Side-chain swaps in a nanobody against a Corynebacterium cupin

The site on this Corynebacterium cupin type-2 domain-containing protein posed a problem of mixed chemistry. Nonpolar side chains on its strands lay beside loops bearing histidine, arginine and aspartate, and burying such polar groups is costly unless they find new partners. All structures and binding effects described here came from computation, not measurement.

Target sequence: MSFHDVIAAAPAPVDGDGPAVQRLQTADGVNLIAMRFRAGQSLPDHRAAHPILVQCMEGRVRFSVGDRTETLTPGRVAHLPSMVPHRVDADEDSVFLLSMLT

Starting nanobody: QVQLQESGGGVVGPGGSLRLACAFSGRTSGISVAAWFRQTPGEERDFVAAIDLNNGSTSYGDFVEGRFTITRDNAKNTVNLQMNFLKPEDTADYYCAAYPYTGFILWNEYWGQGTQVTVSS

In silico complex, binder last:
């Protein structure tokens, strides 16, 4: 059994176009990755090799798949199958949790 | 950088089998994921299968329905797609892709030239 305080564990913000990234867990069928975005940072179109659940734990991000964009704020979860292209754009300073189902 | 060459395409009847191969050459170190995609004219490339070259785990597009198997052969430096129980809707150009190591993000992939699979009576 493991516990993660995702907002507290998220790394300090970094300069540049993309977020700061911290792996929280690599085991037991799931990889947990916390990310800290400054407003305006993004992850441009990319894929994950495994199915993912994505959540905005604090702040506001836009999650885009093809032509569809969903705003993620706390309380919303998106699921995406393996190898589907997607991008993340932060509208505010945000903490983002990626749960990769391995 | 890395170069990819597909082979094994051809014409087969419904219910038949084909085995596609993707040969890697050039700078092959630093590739984390290999994948197969397919494309019909006028459409975007659809994901078929992927293999994580670090841990061997595989994933498949929903339409595969257990009919295809992706494997790797480290000795031949190839990634293969065994396609069984082929249907006319599997007719497409099949492309191999390679993704550089990035940890958990797959982007900046390399593509092969494609190999045609035709399933017809």
């Amino acid at each position: 059994m493991s516990f993660h305080d995702v907002i507290a564990a998220a790394p300090a913000p970094v300069d540049g176009d993309g977020p700061a990234v911290q792996r929280l867990q690599t085991a037991d069928g799931v990889n947990l990755i916390a990310m800290r975005f400054r407003a305006g940072q993004s992850l441009p179109d990319h894929r994950a090799a495994h199915p993912i659940l994505v959540q905005c734990m604090e702040g506001r991000v836009r999650f885009s798949v093809g032509d569809r964009t969903e705003t993620l704020t706390p309380g919303r979860v998106a699921h995406l199958p393996s190898m589907v292209p997607h991008r993340v754009d932060a509208d505010e300073d945000s903490v983002f949790l990626l749960s990769m189902l391995t | 950088q890395v170069q990819l060459q597909e082979s094994g395409g051809g014409v087969v009847g419904p219910g038949g089998s084909l085995r596609l191969a993707c040969a890697f050459s050039g700078r092959t170190s630093g590739i984390s994921v290999a994948a197969w995609f397919r494309q019909t004219p006028g459409e975007e490339r659809d994901f078929v299968a992927a293999i994580d070259l670090n841990n061997g785990s595989t994933s498949y597009g929903d339409f595969v329905e257990g009919r295809f198997t992706i494997t790797r052969d480290n000795a031949k430096n190839t990634v293969n797609l065994q396609m069984n129980f082929l249907k006319p809707e599997d007719t497409a150009d099949y492309y191999c892709a390679a993704y550089p190591y990035t940890g958990f993000i797959l982007w900046n992939e390399y593509w092969g030239q494609g190999t045609q699979v035709t399933v017809s009576s």

Numbering ran sequentially along each chain, without an antibody scheme. Initially, binder Phe104 in CDR3 lay against target strand residues Val21, Ile33, Met35 and Leu98, while binder Leu106 paired its backbone with target Arg47. Each mutant was built on, and compared with, the best design so far, termed the working design.

Under p.Asp52Ser, p.Leu106Tyr and p.Trp107Leu, predicted affinity went down, and the mutant was discarded. Binder Asp52 in CDR2 had grazed target His50, Leu106 had rested on target residues 47–49 and Met83, and Trp107 on target Pro44 and His46. No reliable pose emerged, leaving the cause unresolved.

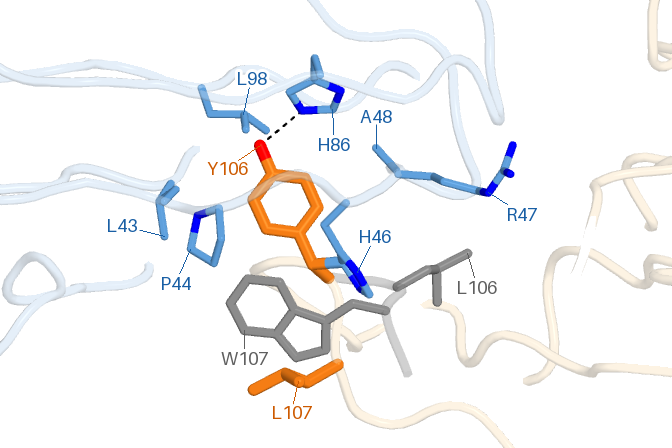
The p.Leu106Tyr and p.Trp107Leu swaps near target Pro44, His46 and Arg47, with old side chains gray, new ones orange and target residues blue. Dashes in these pictures mark polar contacts in a single prediction; only those that persist from model to model count as bonds in the text.

The computed outcome of p.Ile105Met and p.Trp107Val in CDR3 was improved engagement, and this mutant became the working design. Binder Met105 retained isoleucine's contacts with target Leu43 and His46, while Val107 kept target His46 but gave up Pro44. Flexible methionine may have fitted better, although the contacts did not explain the gain.

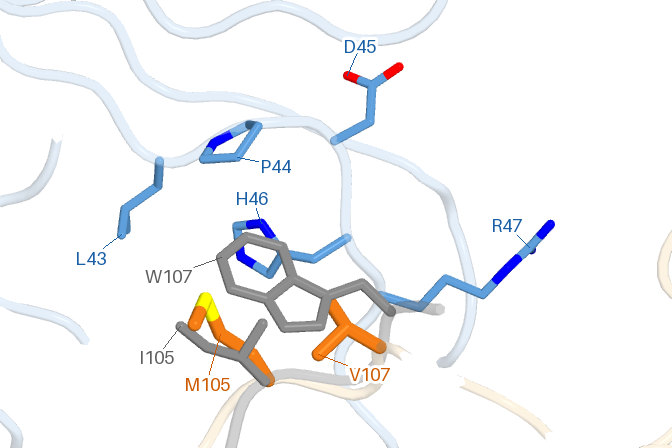
The p.Ile105Met and p.Trp107Val swaps near target Leu43, Pro44 and His46.

With p.Ala35Gly, p.Asp52Ser, p.Gly103Tyr and p.Val107Lys, the modelled hold was far weaker. Binder Asp52 had been hydrogen-bonded to target His50, and Val107 had leaned on target His46. Binder Ala35 (CDR1) and Gly103 (CDR3) had only skimmed target Met83 and Arg23, respectively. The mutant could not be placed confidently, so crowding by the new tyrosine remained conjecture.

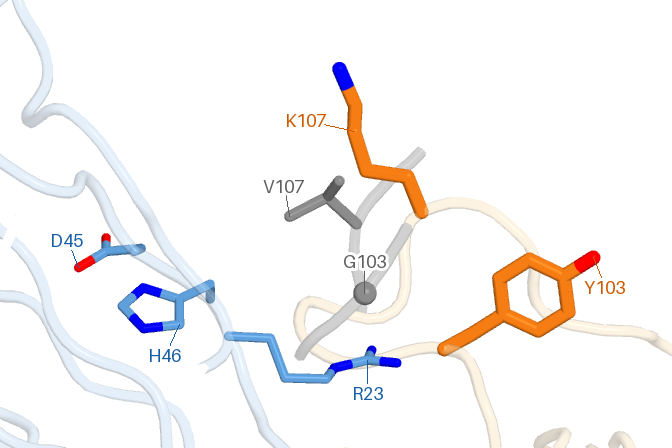
The p.Gly103Tyr and p.Val107Lys swaps near target Arg23, Asp45 and His46.

When p.Asn55Asp and p.Ser57Asp were applied in CDR2, binding was predicted to strengthen, and both were carried forward. Each original residue had brushed target His50. Binder Asp57 now lay against it, whereas Asp55 made no persistent contact. Elsewhere, binder Glu109 gained a salt bridge to target Arg47. Carboxylates plausibly suited this histidine- and arginine-bearing loop.

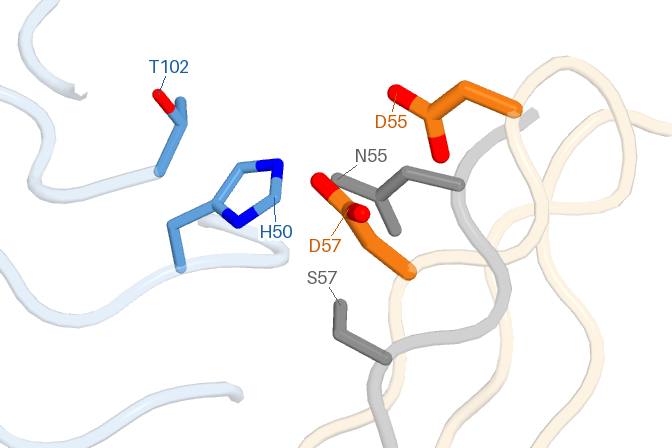
The p.Ser57Asp and p.Asn55Asp swaps beside target His50.

The predicted change in binding for p.Asp52Lys, p.Ser59Thr, p.Tyr99Pro and p.Phe104Tyr was a large decrease. Binder Asp52 had been marginal, but Ser59 in CDR2 had hydrogen-bonded to target Ser82, and Tyr99 in CDR3 to target Arg47. No dependable pose was found. Proline could have distorted CDR3, or the hydroxyl added at binder position 104 could have suited the nonpolar strands poorly.

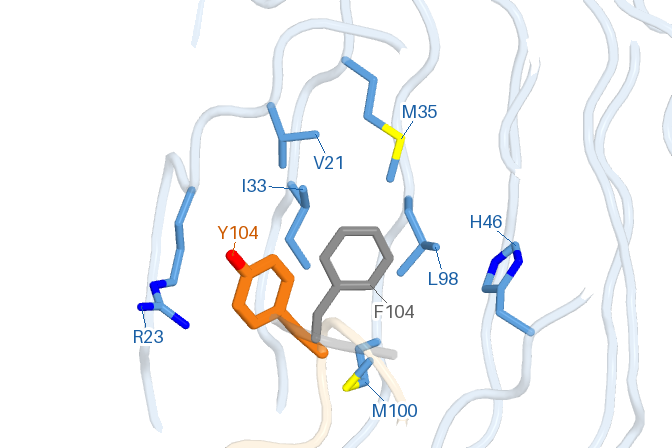
The p.Phe104Tyr swap among target Val21, Ile33, Met35 and Leu98.

The pair p.Phe104Met and p.Val107Asn merited a look because it severely impaired predicted binding. Binder Met104 kept target Ile33 and reached Met100, but lost Val21, Met35 and Leu98. Binder Asn107, like valine, only grazed target Asp45 and His46, and the salt bridge from binder Glu109 disappeared. A slender chain apparently covered the strands less well than a flat ring.

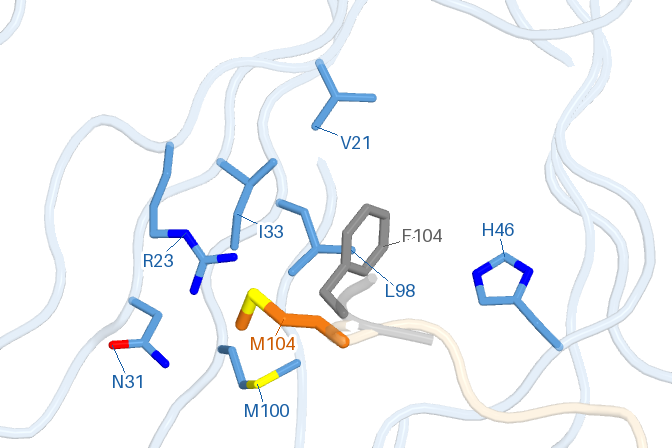
The p.Phe104Met swap near target Val21, Ile33, Leu98 and Met100.

Under p.Asp52Tyr and p.Tyr101Ser, predicted affinity held roughly steady, and the working design was retained. Binder Tyr52 settled on target Ala49, while Ser101 in CDR3 lost tyrosine's slight contact with target Ala49 and His50. Binder Asp57 traded packing for a hydrogen bond to target His50, and Val107 closed on target His46. Losses of the Glu109 salt bridge and of binder Ala50's contact with target Met83 may have offset these gains.

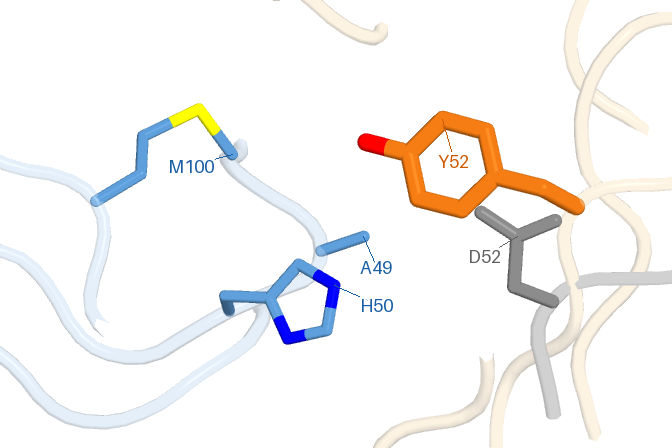
The p.Asp52Tyr swap near target Ala49 and His50.

The computed outcome of p.Ala35Pro, p.Ala50Arg, p.Asp57Pro and p.Leu106Ile was a large loss of engagement, with no trustworthy pose. Binder Ala35 and Ala50 (CDR2) had adjoined target Met83, Asp57 had contacted target His50, and Leu106 had paired with target Arg47. Backbone strain from the prolines, arginine's bulk or isoleucine's branching could each have contributed.

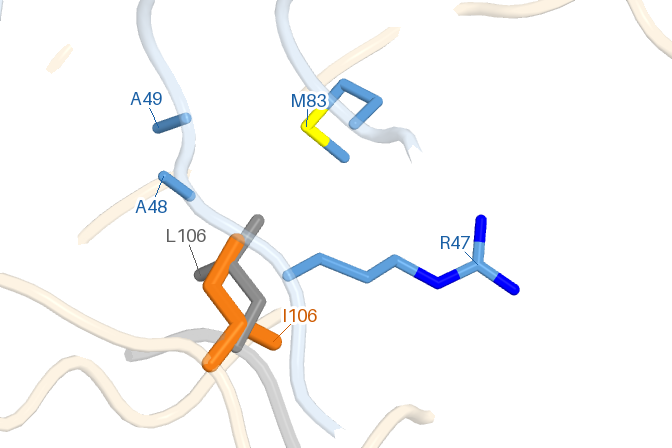
The p.Leu106Ile swap near target Arg47, Ala49 and Met83.

With p.Tyr99Phe, p.Tyr101Gln and p.Thr102Ile in CDR3, the modelled hold was stronger, and the mutant became the working design. Binder Phe99 still lay against target Arg47 and Met83 without tyrosine's hydrogen bond, suggesting that the ring mattered more than the hydroxyl. Neither Gln101 nor Ile102 made lasting contact. Binder Asp57 switched to hydrogen bonding with target His50, Val107 packed against target His46, and binder Ala50 left target Met83. No single swap could be credited.

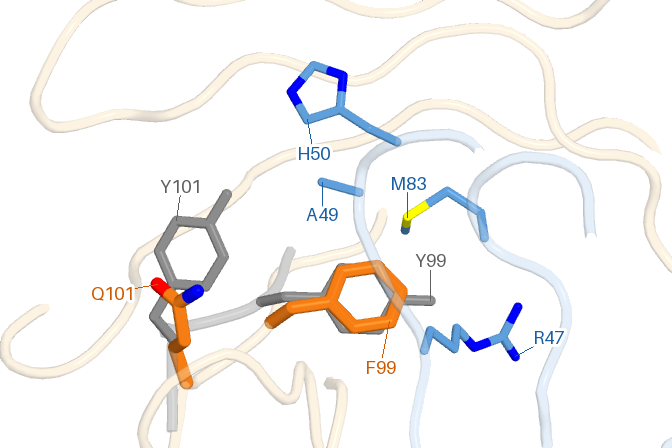
The p.Tyr99Phe and p.Tyr101Gln swaps near target Arg47, Ala49, His50 and Met83.

When p.Met105Lys and p.Leu106Tyr were applied, binding was predicted to weaken sharply. Binder Lys105 abandoned target Leu43 and His46. Binder Tyr106 lost leucine's packing and backbone hydrogen bond, merely brushing target Asp45 and Arg47, and Phe104 lost target Leu43. A charge and a bulky ring together seemed to dislodge this stretch of CDR3.

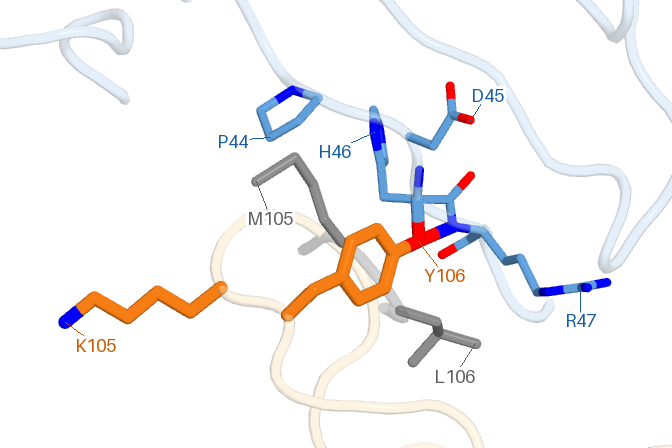
The p.Leu106Tyr and p.Met105Lys swaps near target Asp45, His46 and Arg47, with the old binder laid onto the new pose.

The predicted change in binding for p.Ser32Gly, p.Val33Tyr, p.Asp52Asn and p.Pro100Arg was an increase, and all four were kept. None of the original residues had touched the target steadily, and among the new ones only binder Tyr33 in CDR1 did, reaching target Ala49. Binder Ser59 regained its hydrogen bond to target Ser82, while Phe104 lost target Val21. Tyrosine's longer reach probably helped, although it was not tested alone.

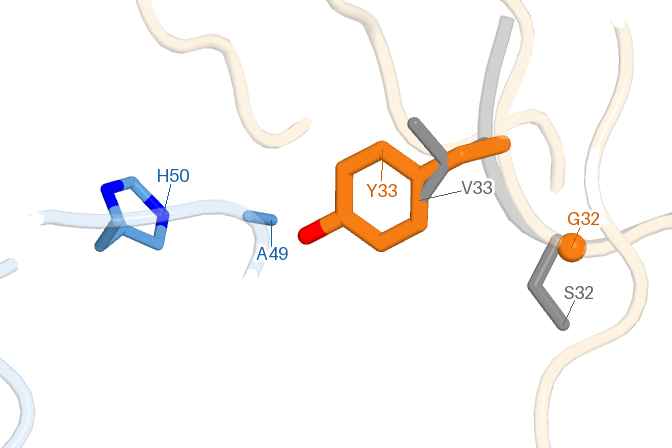
The p.Val33Tyr and p.Ser32Gly swaps near target Ala49 and His50.

The set p.Ala35Gln, p.Asp57Phe, p.Phe99Leu and p.Phe104Ile merited a look because it greatly impaired predicted binding. It enlarged a binder residue bordering target Met83, removed the carboxylate bonded to target His50, and replaced the rings lying on target Arg47 and the strands. Without a credible pose, these effects could not be separated.

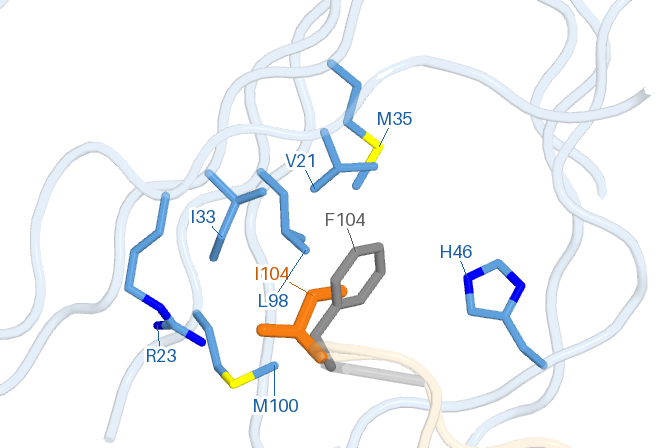
The p.Phe104Ile swap among target Ile33, Met35 and Leu98.

Under p.Phe99Tyr and p.Met105His, predicted affinity went down, and neither was kept. Binder Tyr99 added a hydrogen bond to target Arg47 and His105 added one to target His46, both preserving their packing. However, binder Phe104 shifted from target Met35, Leu43 and Leu98 toward Arg23 and Met100. The polar gains apparently failed to repay the lost nonpolar burial.

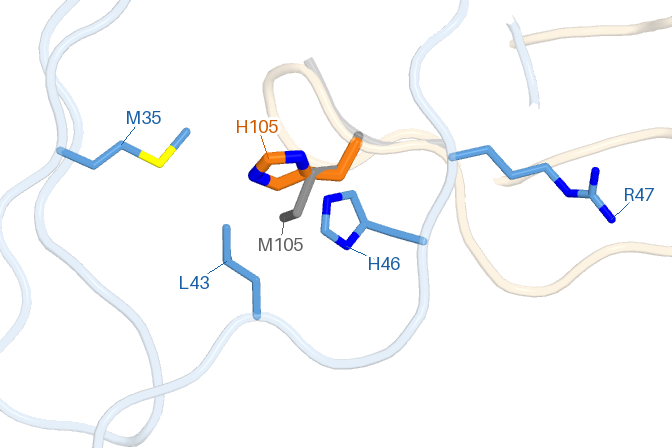
The p.Met105His swap near target Met35, Leu43 and His46.

The computed outcome of p.Tyr33Phe, p.Ala35Asn, p.Phe104Leu and p.Met105Tyr was a large loss of engagement. The original binder residues had met, respectively, target Ala49, Met83 (faintly), the strand patch, and Leu43 with His46. Shrinking one CDR3 side chain while enlarging its neighbor may have spoiled the fit, but no firm pose was available to show this.

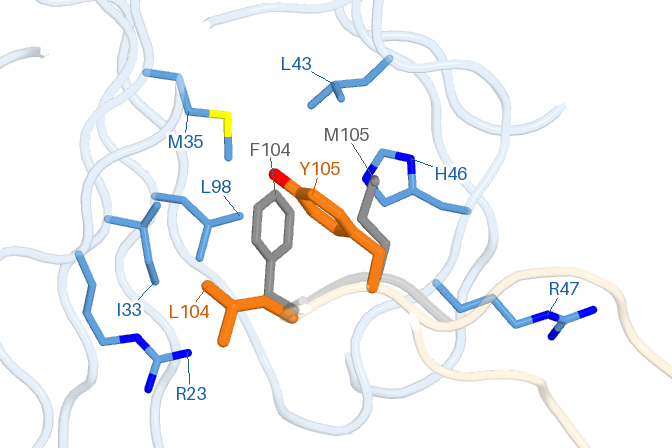
The p.Phe104Leu and p.Met105Tyr swaps near target Ile33, Met35, Leu43 and His46.

With p.Ser59Thr and p.Leu106Lys, the modelled hold was far weaker. Binder Thr59 kept serine's hydrogen bond to the target Ala49 backbone but exchanged target Ser82 for His50. Binder Lys106 lost the backbone pairing and touched only target Pro44, while Phe104 slid from target Met35 and Leu98 toward Val21. Lysine, a poor match for target Arg47 and Met83, seemed the likelier cause.

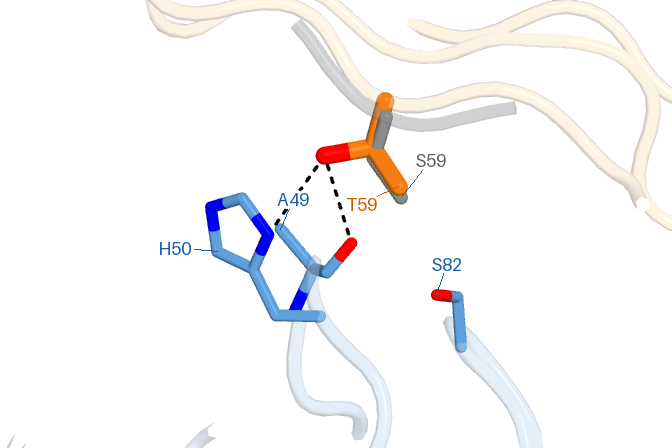
The p.Ser59Thr swap near target Ala49, His50 and Ser82.

When p.Tyr33Gln and p.Phe104Ser were applied, binding was predicted to weaken, and the working design stood. Binder Gln33 only skimmed target Ala49. Binder Ser104 hydrogen-bonded to target Arg23 but left Ile33, Met35, Leu43 and Leu98 uncovered, and binder Ser59 lost target Ser82. A small polar residue presumably could not replace the ring's burial.

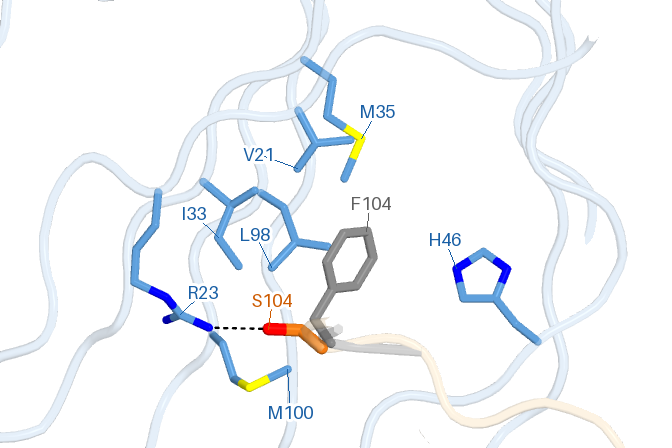
The p.Phe104Ser swap near target Arg23, Ile33, Met35 and Leu98.

The best design overall was the mutant that introduced p.Ser32Gly, p.Val33Tyr, p.Asp52Asn and p.Pro100Arg. It also carried p.Asn55Asp, p.Ser57Asp, p.Tyr99Phe, p.Tyr101Gln, p.Thr102Ile, p.Ile105Met and p.Trp107Val. It was predicted to bind far better than the starting nanobody, with a confidently modelled interface.

Final sequence: QVQLQESGGGVVGPGGSLRLACAFSGRTSGIGYAAWFRQTPGEERDFVAAINLNDGDTSYGDFVEGRFTITRDNAKNTVNLQMNFLKPEDTADYYCAAFRQIGFMLVNEYWGQGTQVTVSS

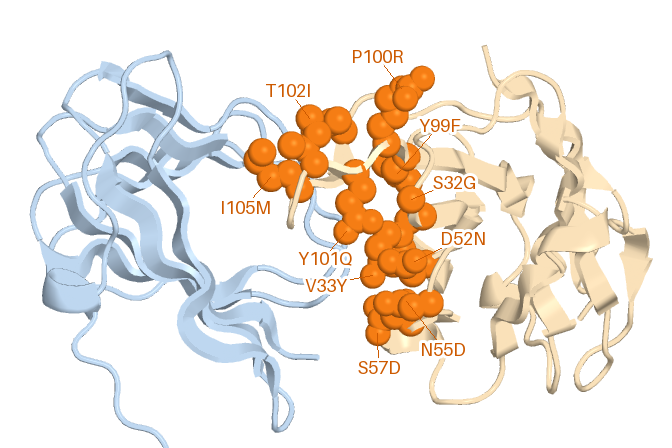
The whole final complex, with the target pale blue, the binder pale orange and side chains differing from the start as orange spheres.

Overall, the predictions favored a nonpolar CDR3 core: binder Phe104 on target Ile33, Met35, Leu43 and Leu98, Met105 on target Leu43 and His46, and Leu106 paired by its backbone with target Arg47. Binder Phe99 and framework Phe37 supplied rings against target Arg47 and Met83, with framework Phe47 on target Ser82 and Met83. Around this core, the favored design placed binder Tyr33 on target Ala49, the Asp57 and Glu109 carboxylates at target His50 and Arg47, respectively, and a small hydroxyl, Ser59, at target Ala49 and Ser82.

The predictions disfavored every mutant that replaced binder Phe104, Leu106 or Ala35, as well as those with lysine, histidine or tyrosine at position 105, although no swap was tested alone. They also argued against gaining hydrogen bonds at the expense of covering the target's nonpolar strands.